# A minibinder against a helix-turn-helix regulator from Hyphobacterium

Our target, a helix-turn-helix transcriptional regulator from Hyphobacterium, or possibly one domain of it: MAQIIRSTEDLGAALRQARRKAGLTQMQVADALGFSHQWISEIESGKPNARIGAILEVAAALNLTLKASSVE

Our starting design, a minibinder of 94 residues: MKKSKLSEKEKVRELKKFLKRVKKNPNLTKKEAFKQIKKLFKYARKYNLSYKEVKKLGSEFAKIVFRKGLLNIKLIKELWKEKRKFRKSKAKNQ

Predicted structure:
Amino acid sequence: MAQIIRSTEDLGAALRQARRKAGLTQMQVADALGFSHQWISEIESGKPNARIGAILEVAAALNLTLKASSVE
Amino acid sequence: MKKSKLSEKEKVRELKKFLKRVKKNPNLTKKEAFKQIKKLFKYARKYNLSYKEVKKLGSEFAKIVFRKGLLNIKLIKELWKEKRKFRKSKAKNQ
């Protein structure tokens, strides 16, 4: 089901949902990818200014696909 | 290279060469990437690497497979499992 992401809070919620669907804790994701548990918690809570490459890595790890479209 | 003659830095360098081969493989699949995780940690245990270095190598592996579009839930579960096992084996040896 596609979600509309307009803020870091929306993105964080989508990441949290994907992680919970995968049956993984924040610490498991952090340990696997080499991030801190705190950083994973922060991005799931909508942390601004997170590095987009790291966000995309987490999304890919959680089988969360991001699509871009222009609504005109 | 002979195992008995290598320092830890040389052993880490050998595993980084392994990672470069994975990175340069144009035909890597998700199934093969999963096998390469197991091989990476098998070598890390054989070389008795510090957990600090094993963490770095695992994270580098994750980045390689991410950039190839192959990262998935199964792979990160395996990475977590292997890092945890390595961490526990080091704790028991102390």
């Amino acid at each position: 089901m596609a979600q509309i992401i307009r803020s870091t809070e929306d993105l964080g919620a989508a990441l949290r949902q994907a992680r919970r669907k995968a049956g993984l804790t924040q610490m498991q994701v952090a340990d696997a990818l080499g991030f801190s548990h705190q950083w994973i918690s922060e991005i799931e809570s909508g942390k601004p200014n997170a590095r987009i490459g790291a966000i995309l890595e987490v999304a890919a790890a959680l089988n969360l696909t991001l699509k871009a479209s222009s609504v005109e | 290279m002979k195992k008995s003659k290598l320092s830890e830095k040389e052993k880490v360098r050998e595993l980084k060469k392994f990672l470069k081969r994975v990175k340069k493989n144009p035909n890597l699949t998700k199934k093969e990437a999963f096998k390469q995780i197991k091989k990476l940690f098998k070598y890390a245990r054989k070389y008795n690497l510090s957990y600090k270095e094993v963490k770095k190598l695992g994270s580098e592996f994750a980045k390689i497979v991410f950039r190839k579009g192959l990262l998935n839930i199964k792979l990160i579960k395996e990475l977590w499992k292997e890092k945890r096992k390595f961490r526990k084996s080091k704790a028991k040896n102390q």

The site spans several of the target's helices and their loops. It offers nonpolar side chains, including A22, L24, A32, L33, L56, A60 and A61, alongside polar Q28 and N63 and acidic D31 and E57. The binder meets it with helix 3, helix 4 and the loop between them.

Every structure and outcome here is a model's prediction of the interface, and none comes from the lab. All mutations are in the binder, and each mutant is built on and compared with the best design so far, which we'll call the working design.

## Helix 3 and its neighbours

We begin with G58R, in helix 3, where the glycine has no consistent contact with the target. With this change, predicted affinity falls. The arginine hydrogen-bonds to the backbone of target D31, and the binder gains some nonpolar packing, but its K83 loses hydrogen bonds to the backbone of target D31 and A32. The arginine may simply be displacing an existing partner.

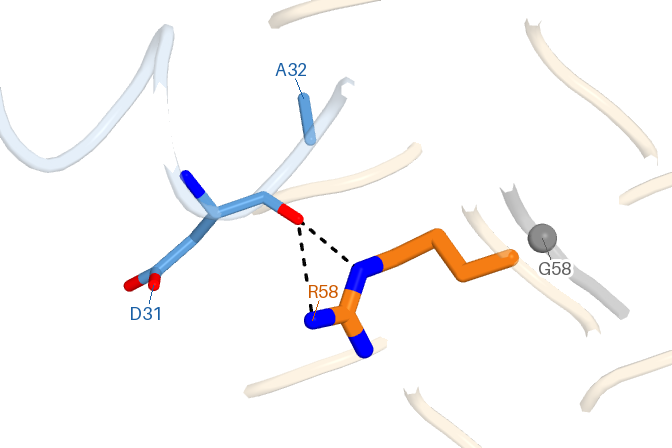
G58R near target D31 and A32, with the old side chain in gray, the new one in orange and target residues in blue. In every panel, a dashed line is a polar contact in that particular model; some don't hold up in repeat predictions, and the text doesn't count them.

Next comes A62K/K63R/L71M. In helix 3, A62 only grazes target L33 and E57, and K63 grazes E57, while L71, in the loop, rests against target E57, A60 and A61. The mutant's computed affinity trails that of the working design. K62 forms a salt bridge with target E57 and both packs against and hydrogen-bonds to L33, whereas R63 finds no steady partner and M71 loses E57. The new polar contacts may not repay the disturbed packing, though we can't single out a mutation.

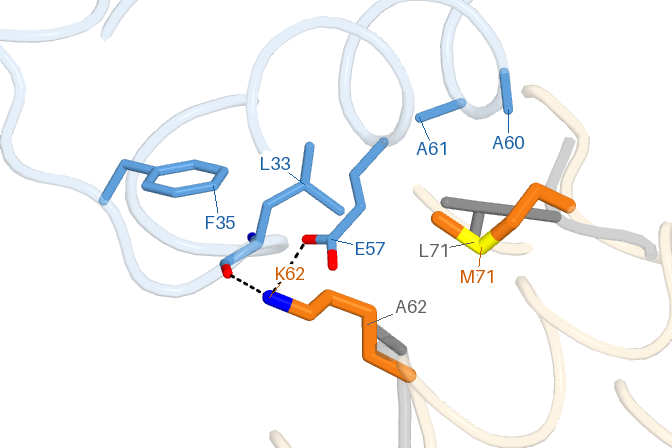
L71M and A62K, with target L33, F35, E57, A60 and A61.

Now take L71Q/I76R/K77V. Besides the loop leucine, this replaces two helix 4 residues: I76, which lies against target L24 and A61, and K77, which touches target L24 and hydrogen-bonds to the backbone of A22. Predicted binding is severely impaired. The model can't place this binder with confidence, so there are no new contacts to read. Putting polar groups where two nonpolar side chains cover the target is a plausible cause.

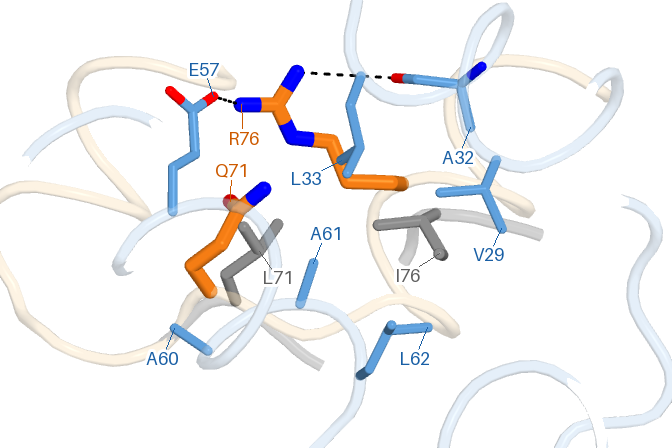
I76R and L71Q, with target V29, A32, L33, E57, A60, A61 and L62.

F66K/K77D/K83G changes the helix 3 ring that sits on target L56, E57 and A60, together with the helix 4 lysines that bond to the target backbone at A22 and at D31 and A32. This mutant is predicted to engage the target far less strongly than the working design. Again, no reliable pose emerges. Losing the ring, reversing a charge and putting a flexible glycine in a helix could each contribute.

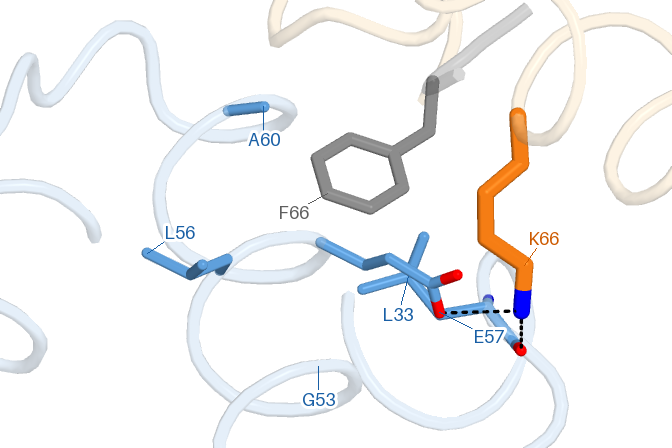
F66K, with target L33, G53, L56, E57 and A60.

## Along helix 4

L79M replaces a helix 4 leucine that leans on target A32. Of the two, the better predicted binder is the working design. Methionine keeps that contact, while binder I76 also reaches A32 and binder Y51 gains a hydrogen bond to target D31. These contacts don't explain the decline.

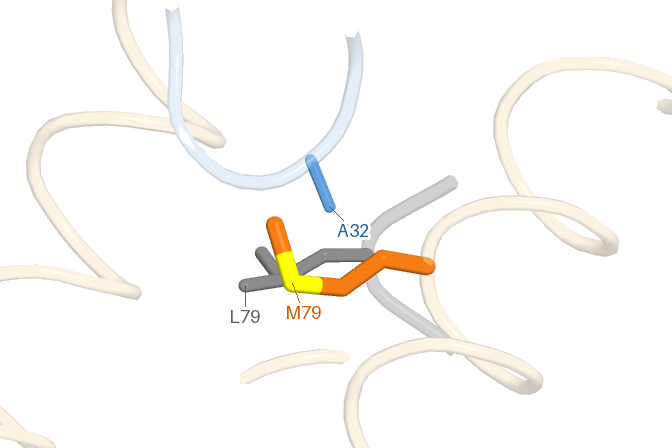
L79M beside target A32.

At the start of helix 4 we try I73S. The isoleucine touches target A22, L62 and N63, and its backbone hydrogen-bonds to that of A61. In the model, I73S leaves the binder about equally potent, and we keep the working design. Serine gives up the packing but retains the backbone bond and adds hydrogen bonds to target N63, while binder I76 picks up target A32 and L33. Apparently this position can trade nonpolar contact for polar contact.

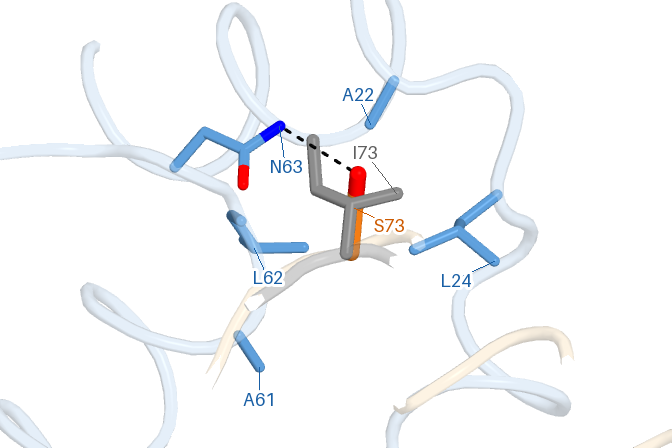
I73S, with target A22, L24, A61, L62 and N63.

One turn along, I76L swaps the isoleucine lying on target L24 and A61 for its isomer. Predicted affinity rises, and this becomes our working design. Leucine keeps both partners and also reaches target V29, A32 and L33. Because it branches farther from the backbone, it probably fits this nonpolar hollow better, and it is also more comfortable in a helix. Nearby, binder I73 gains a backbone hydrogen bond to target N63 but leaves L62, and binder W80 leaves target D31.

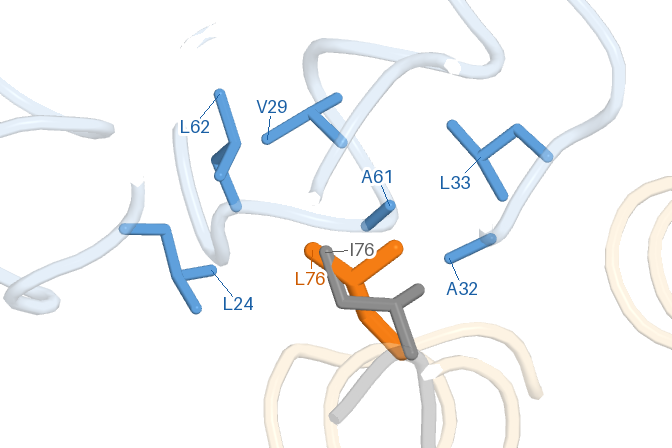
I76L, with target L24, V29, A32, L33, A61 and L62.

## The loop and the flanks of the site

Consider L71K/N72H/W80Q. In the loop, L71 still covers target E57, A60 and A61, and N72 brushes A60, A61 and N63; in helix 4, W80 touches target Q28. The expected affinity falls far short of the working design's. With no trustworthy pose, we can only suspect that a charged lysine is a poor cover for the target's alanines, even with E57 nearby. The other mutations may matter too.

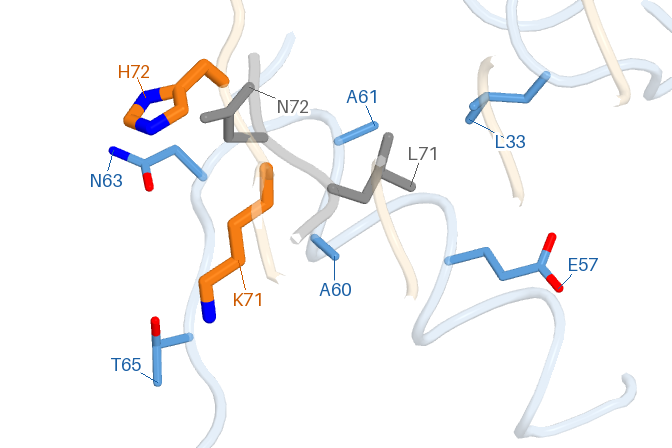
L71K and N72H, with target L33, E57, A60, A61, N63 and T65.

Here is A62K on its own, replacing the helix 3 alanine that just skims target L33 and E57. Modelled binding is impaired. As before, the lysine makes a salt bridge to target E57, packs against L33 and bonds to its backbone, but binder S59 loses its own bond to that backbone. Lysine has to shed water and flexibility to fit here, and its contacts may not cover that cost.

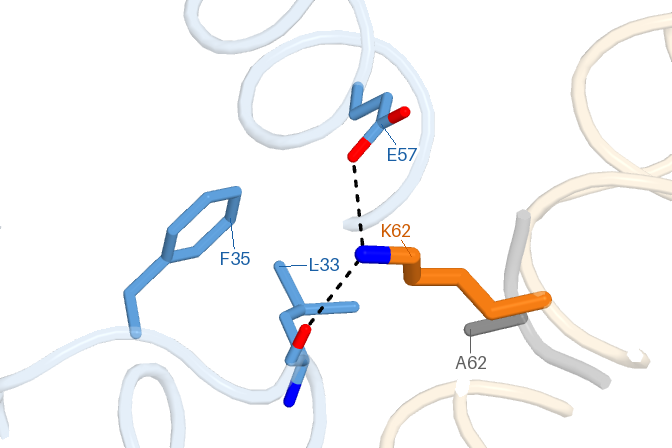
A62K, with target L33, F35 and E57.

Far along helix 4, R87Y replaces an arginine that, in the working design, forms a salt bridge with target D31. The mutant is computed to engage the target about as strongly, and we stay with arginine. The tyrosine makes no lasting contact, so the bridge seems to be worth little, as is common for ion pairs exposed to water.

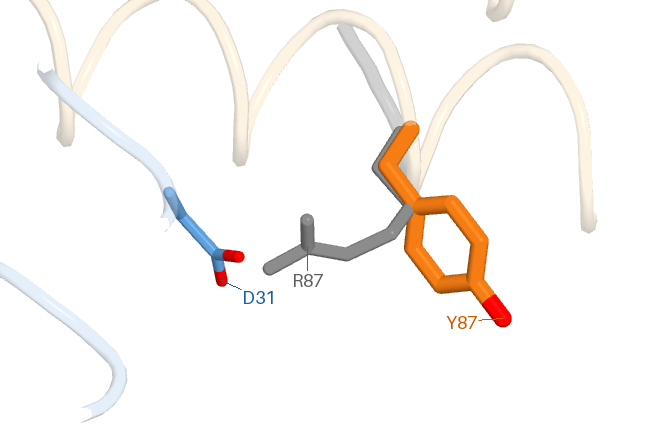
R87Y near target D31.

## Where the loop meets helix 4

L76D changes the helix 4 leucine nestled among target L24, V29, A32, L33 and A61. Between the two, the prediction favors the working design by a wide margin. The model finds no convincing pose for the mutant. Aspartate would bring a charge into a nonpolar hollow with nothing to compensate it, which also fits the earlier result with arginine here.

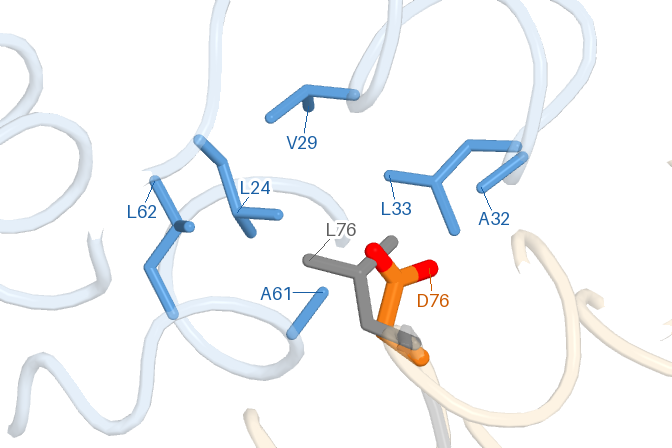
L76D, with the mutant laid onto the earlier design's pose, among target L24, V29, A32, L33, A61 and L62.

With I73Y we return to the isoleucine that touches target A22 and N63 and bonds through its backbone to A61 and N63. The model suggests this makes the binder less potent. Tyrosine keeps all those contacts, so they don't account for the loss. Since little serine was tolerated, the ring may just be too bulky.

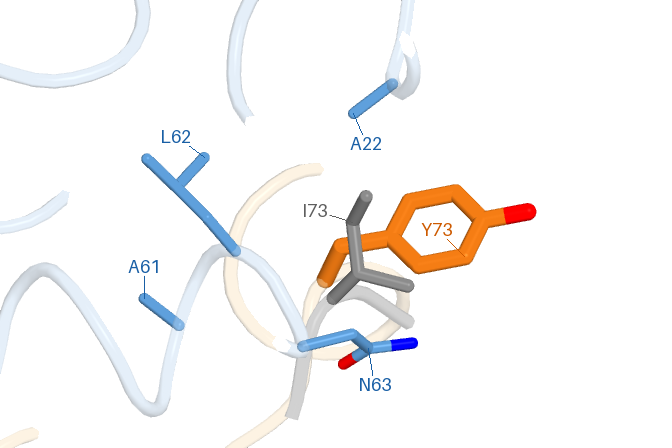
I73Y, with target A22, A61, L62 and N63.

L71V shortens the loop leucine that lies across target E57, A60 and A61. Predicted affinity drops sharply. Although valine is nonpolar too, the model no longer settles on a dependable pose. This position seems to need leucine's reach and shape as well as its greasiness.

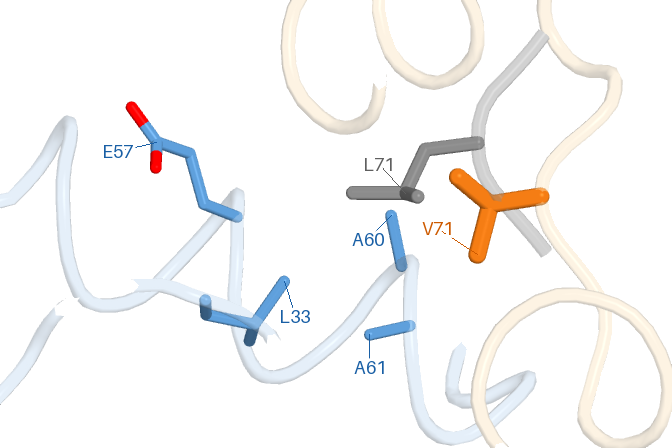
L71V, with target L33, E57, A60 and A61.

I73E/L79M/W80V changes three helix 4 residues: I73 by target A22, A61 and N63, L79 on target A32, and W80 on target Q28. Its computed affinity exceeds that of the working design, so all three mutations are carried forward. E73 keeps the isoleucine's contacts and adds a hydrogen bond to target N63, while M79 and V80 keep their predecessors' partners. Binder K77 now packs on target A22 and K83 forms a salt bridge with target D31, though K83 and L76 both leave A32.

The extra polar contacts may help, or the smaller valine may let the helix settle. We can't assign the credit, and L79M alone was unfavorable in an earlier background.

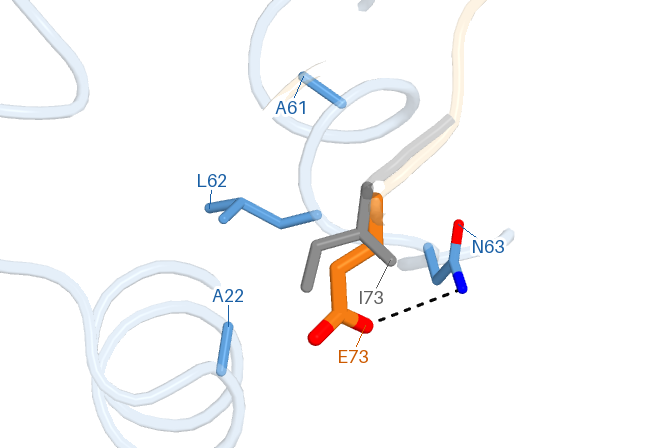
I73E, with target A22, A61, L62 and N63.

## Across both helices

In S59Y/F66R/E73Y, the old helix 3 residues are S59, now only skirting target A32, L33 and G34, and F66, on target L56, E57 and A60. E73, in helix 4, holds its hydrogen bonds to target A61 and N63. Binding is predicted to be greatly impaired. Y59 touches target G34, and R66 pairs with E57 and reaches L33 and F35, but abandons L56 and A60. Y73 still packs against the target yet makes none of the hydrogen bonds, and binder L71 loses target E57. A new salt bridge seems a poor exchange for all that.

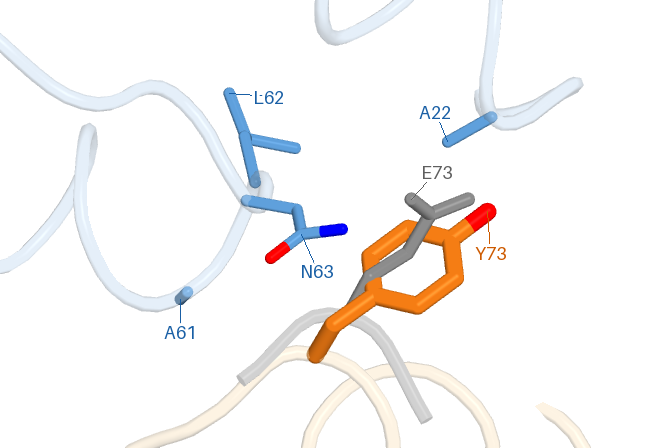
E73Y, with target A22, A61, L62 and N63.

L71R/K77R/K83I alters the loop leucine on target E57, A60 and A61, along with two helix 4 lysines: K77 on target A22 and L24, and K83, paired with target D31. The mutant is expected to engage the target much less strongly than the working design. R71 retains only A60, R77 retains only L24, and I83 trades the salt bridge for contact with A32. Binder F66 also slips off target L56 and E57, and binder E73 loses its backbone bond to target A61. The whole binder appears to shift, perhaps for want of the loop leucine, though the lysines change too.

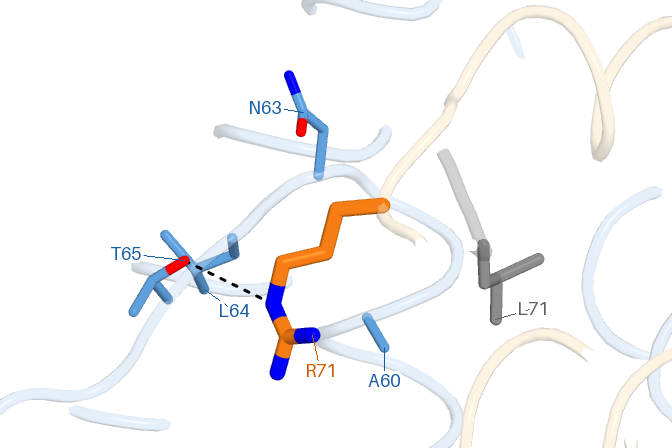
L71R, with the old binder laid onto the new pose, near target A60, N63, L64 and T65.

## What this target wants

The best design overall carries I73E/I76L/L79M/W80V. It has a confidently modelled interface and is predicted to bind far better than the starting design.

Its sequence: MKKSKLSEKEKVRELKKFLKRVKKNPNLTKKEAFKQIKKLFKYARKYNLSYKEVKKLGSEFAKIVFRKGLLNEKLLKEMVKEKRKFRKSKAKNQ

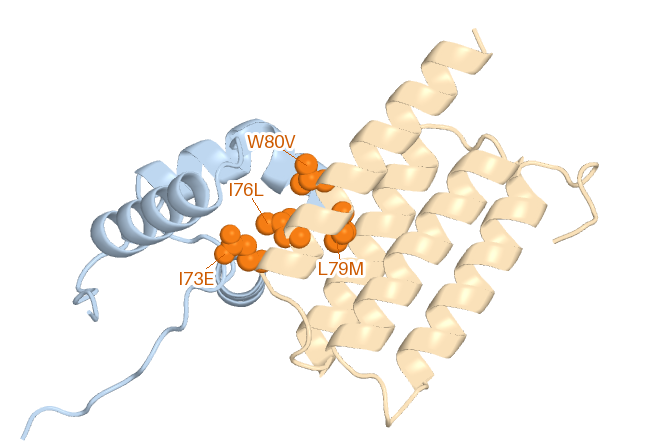
The final complex, with the target in pale blue, the binder in pale orange and the side chains that differ from the start as orange spheres.

The predictions favor a nonpolar center with well-fitted side chains. They want leucine at binder position 76, which ends up against target L24, L33, A61 and L62, and leucine at 71, across target E57, A60 and A61. They also support keeping F66 on target L56, E57 and A60, although it was only ever changed alongside other residues.

Around that center, binder position 73 accepts isoleucine or a polar side chain that bonds to target N63, with its backbone paired to A61. M79 and V80 cover target A32 and Q28, but are favored only as a set with E73. Lysines at 77 and 83 reach target A22 and D31, and neither was tested alone, while the salt bridge from binder R87 looks dispensable.

The predictions argue against charge at binder position 76, even a modest shortening at 71, tyrosine at 73, and long basic side chains in place of G58 or A62. On this surface, they favor preserving the nonpolar fit over adding a salt bridge to target E57.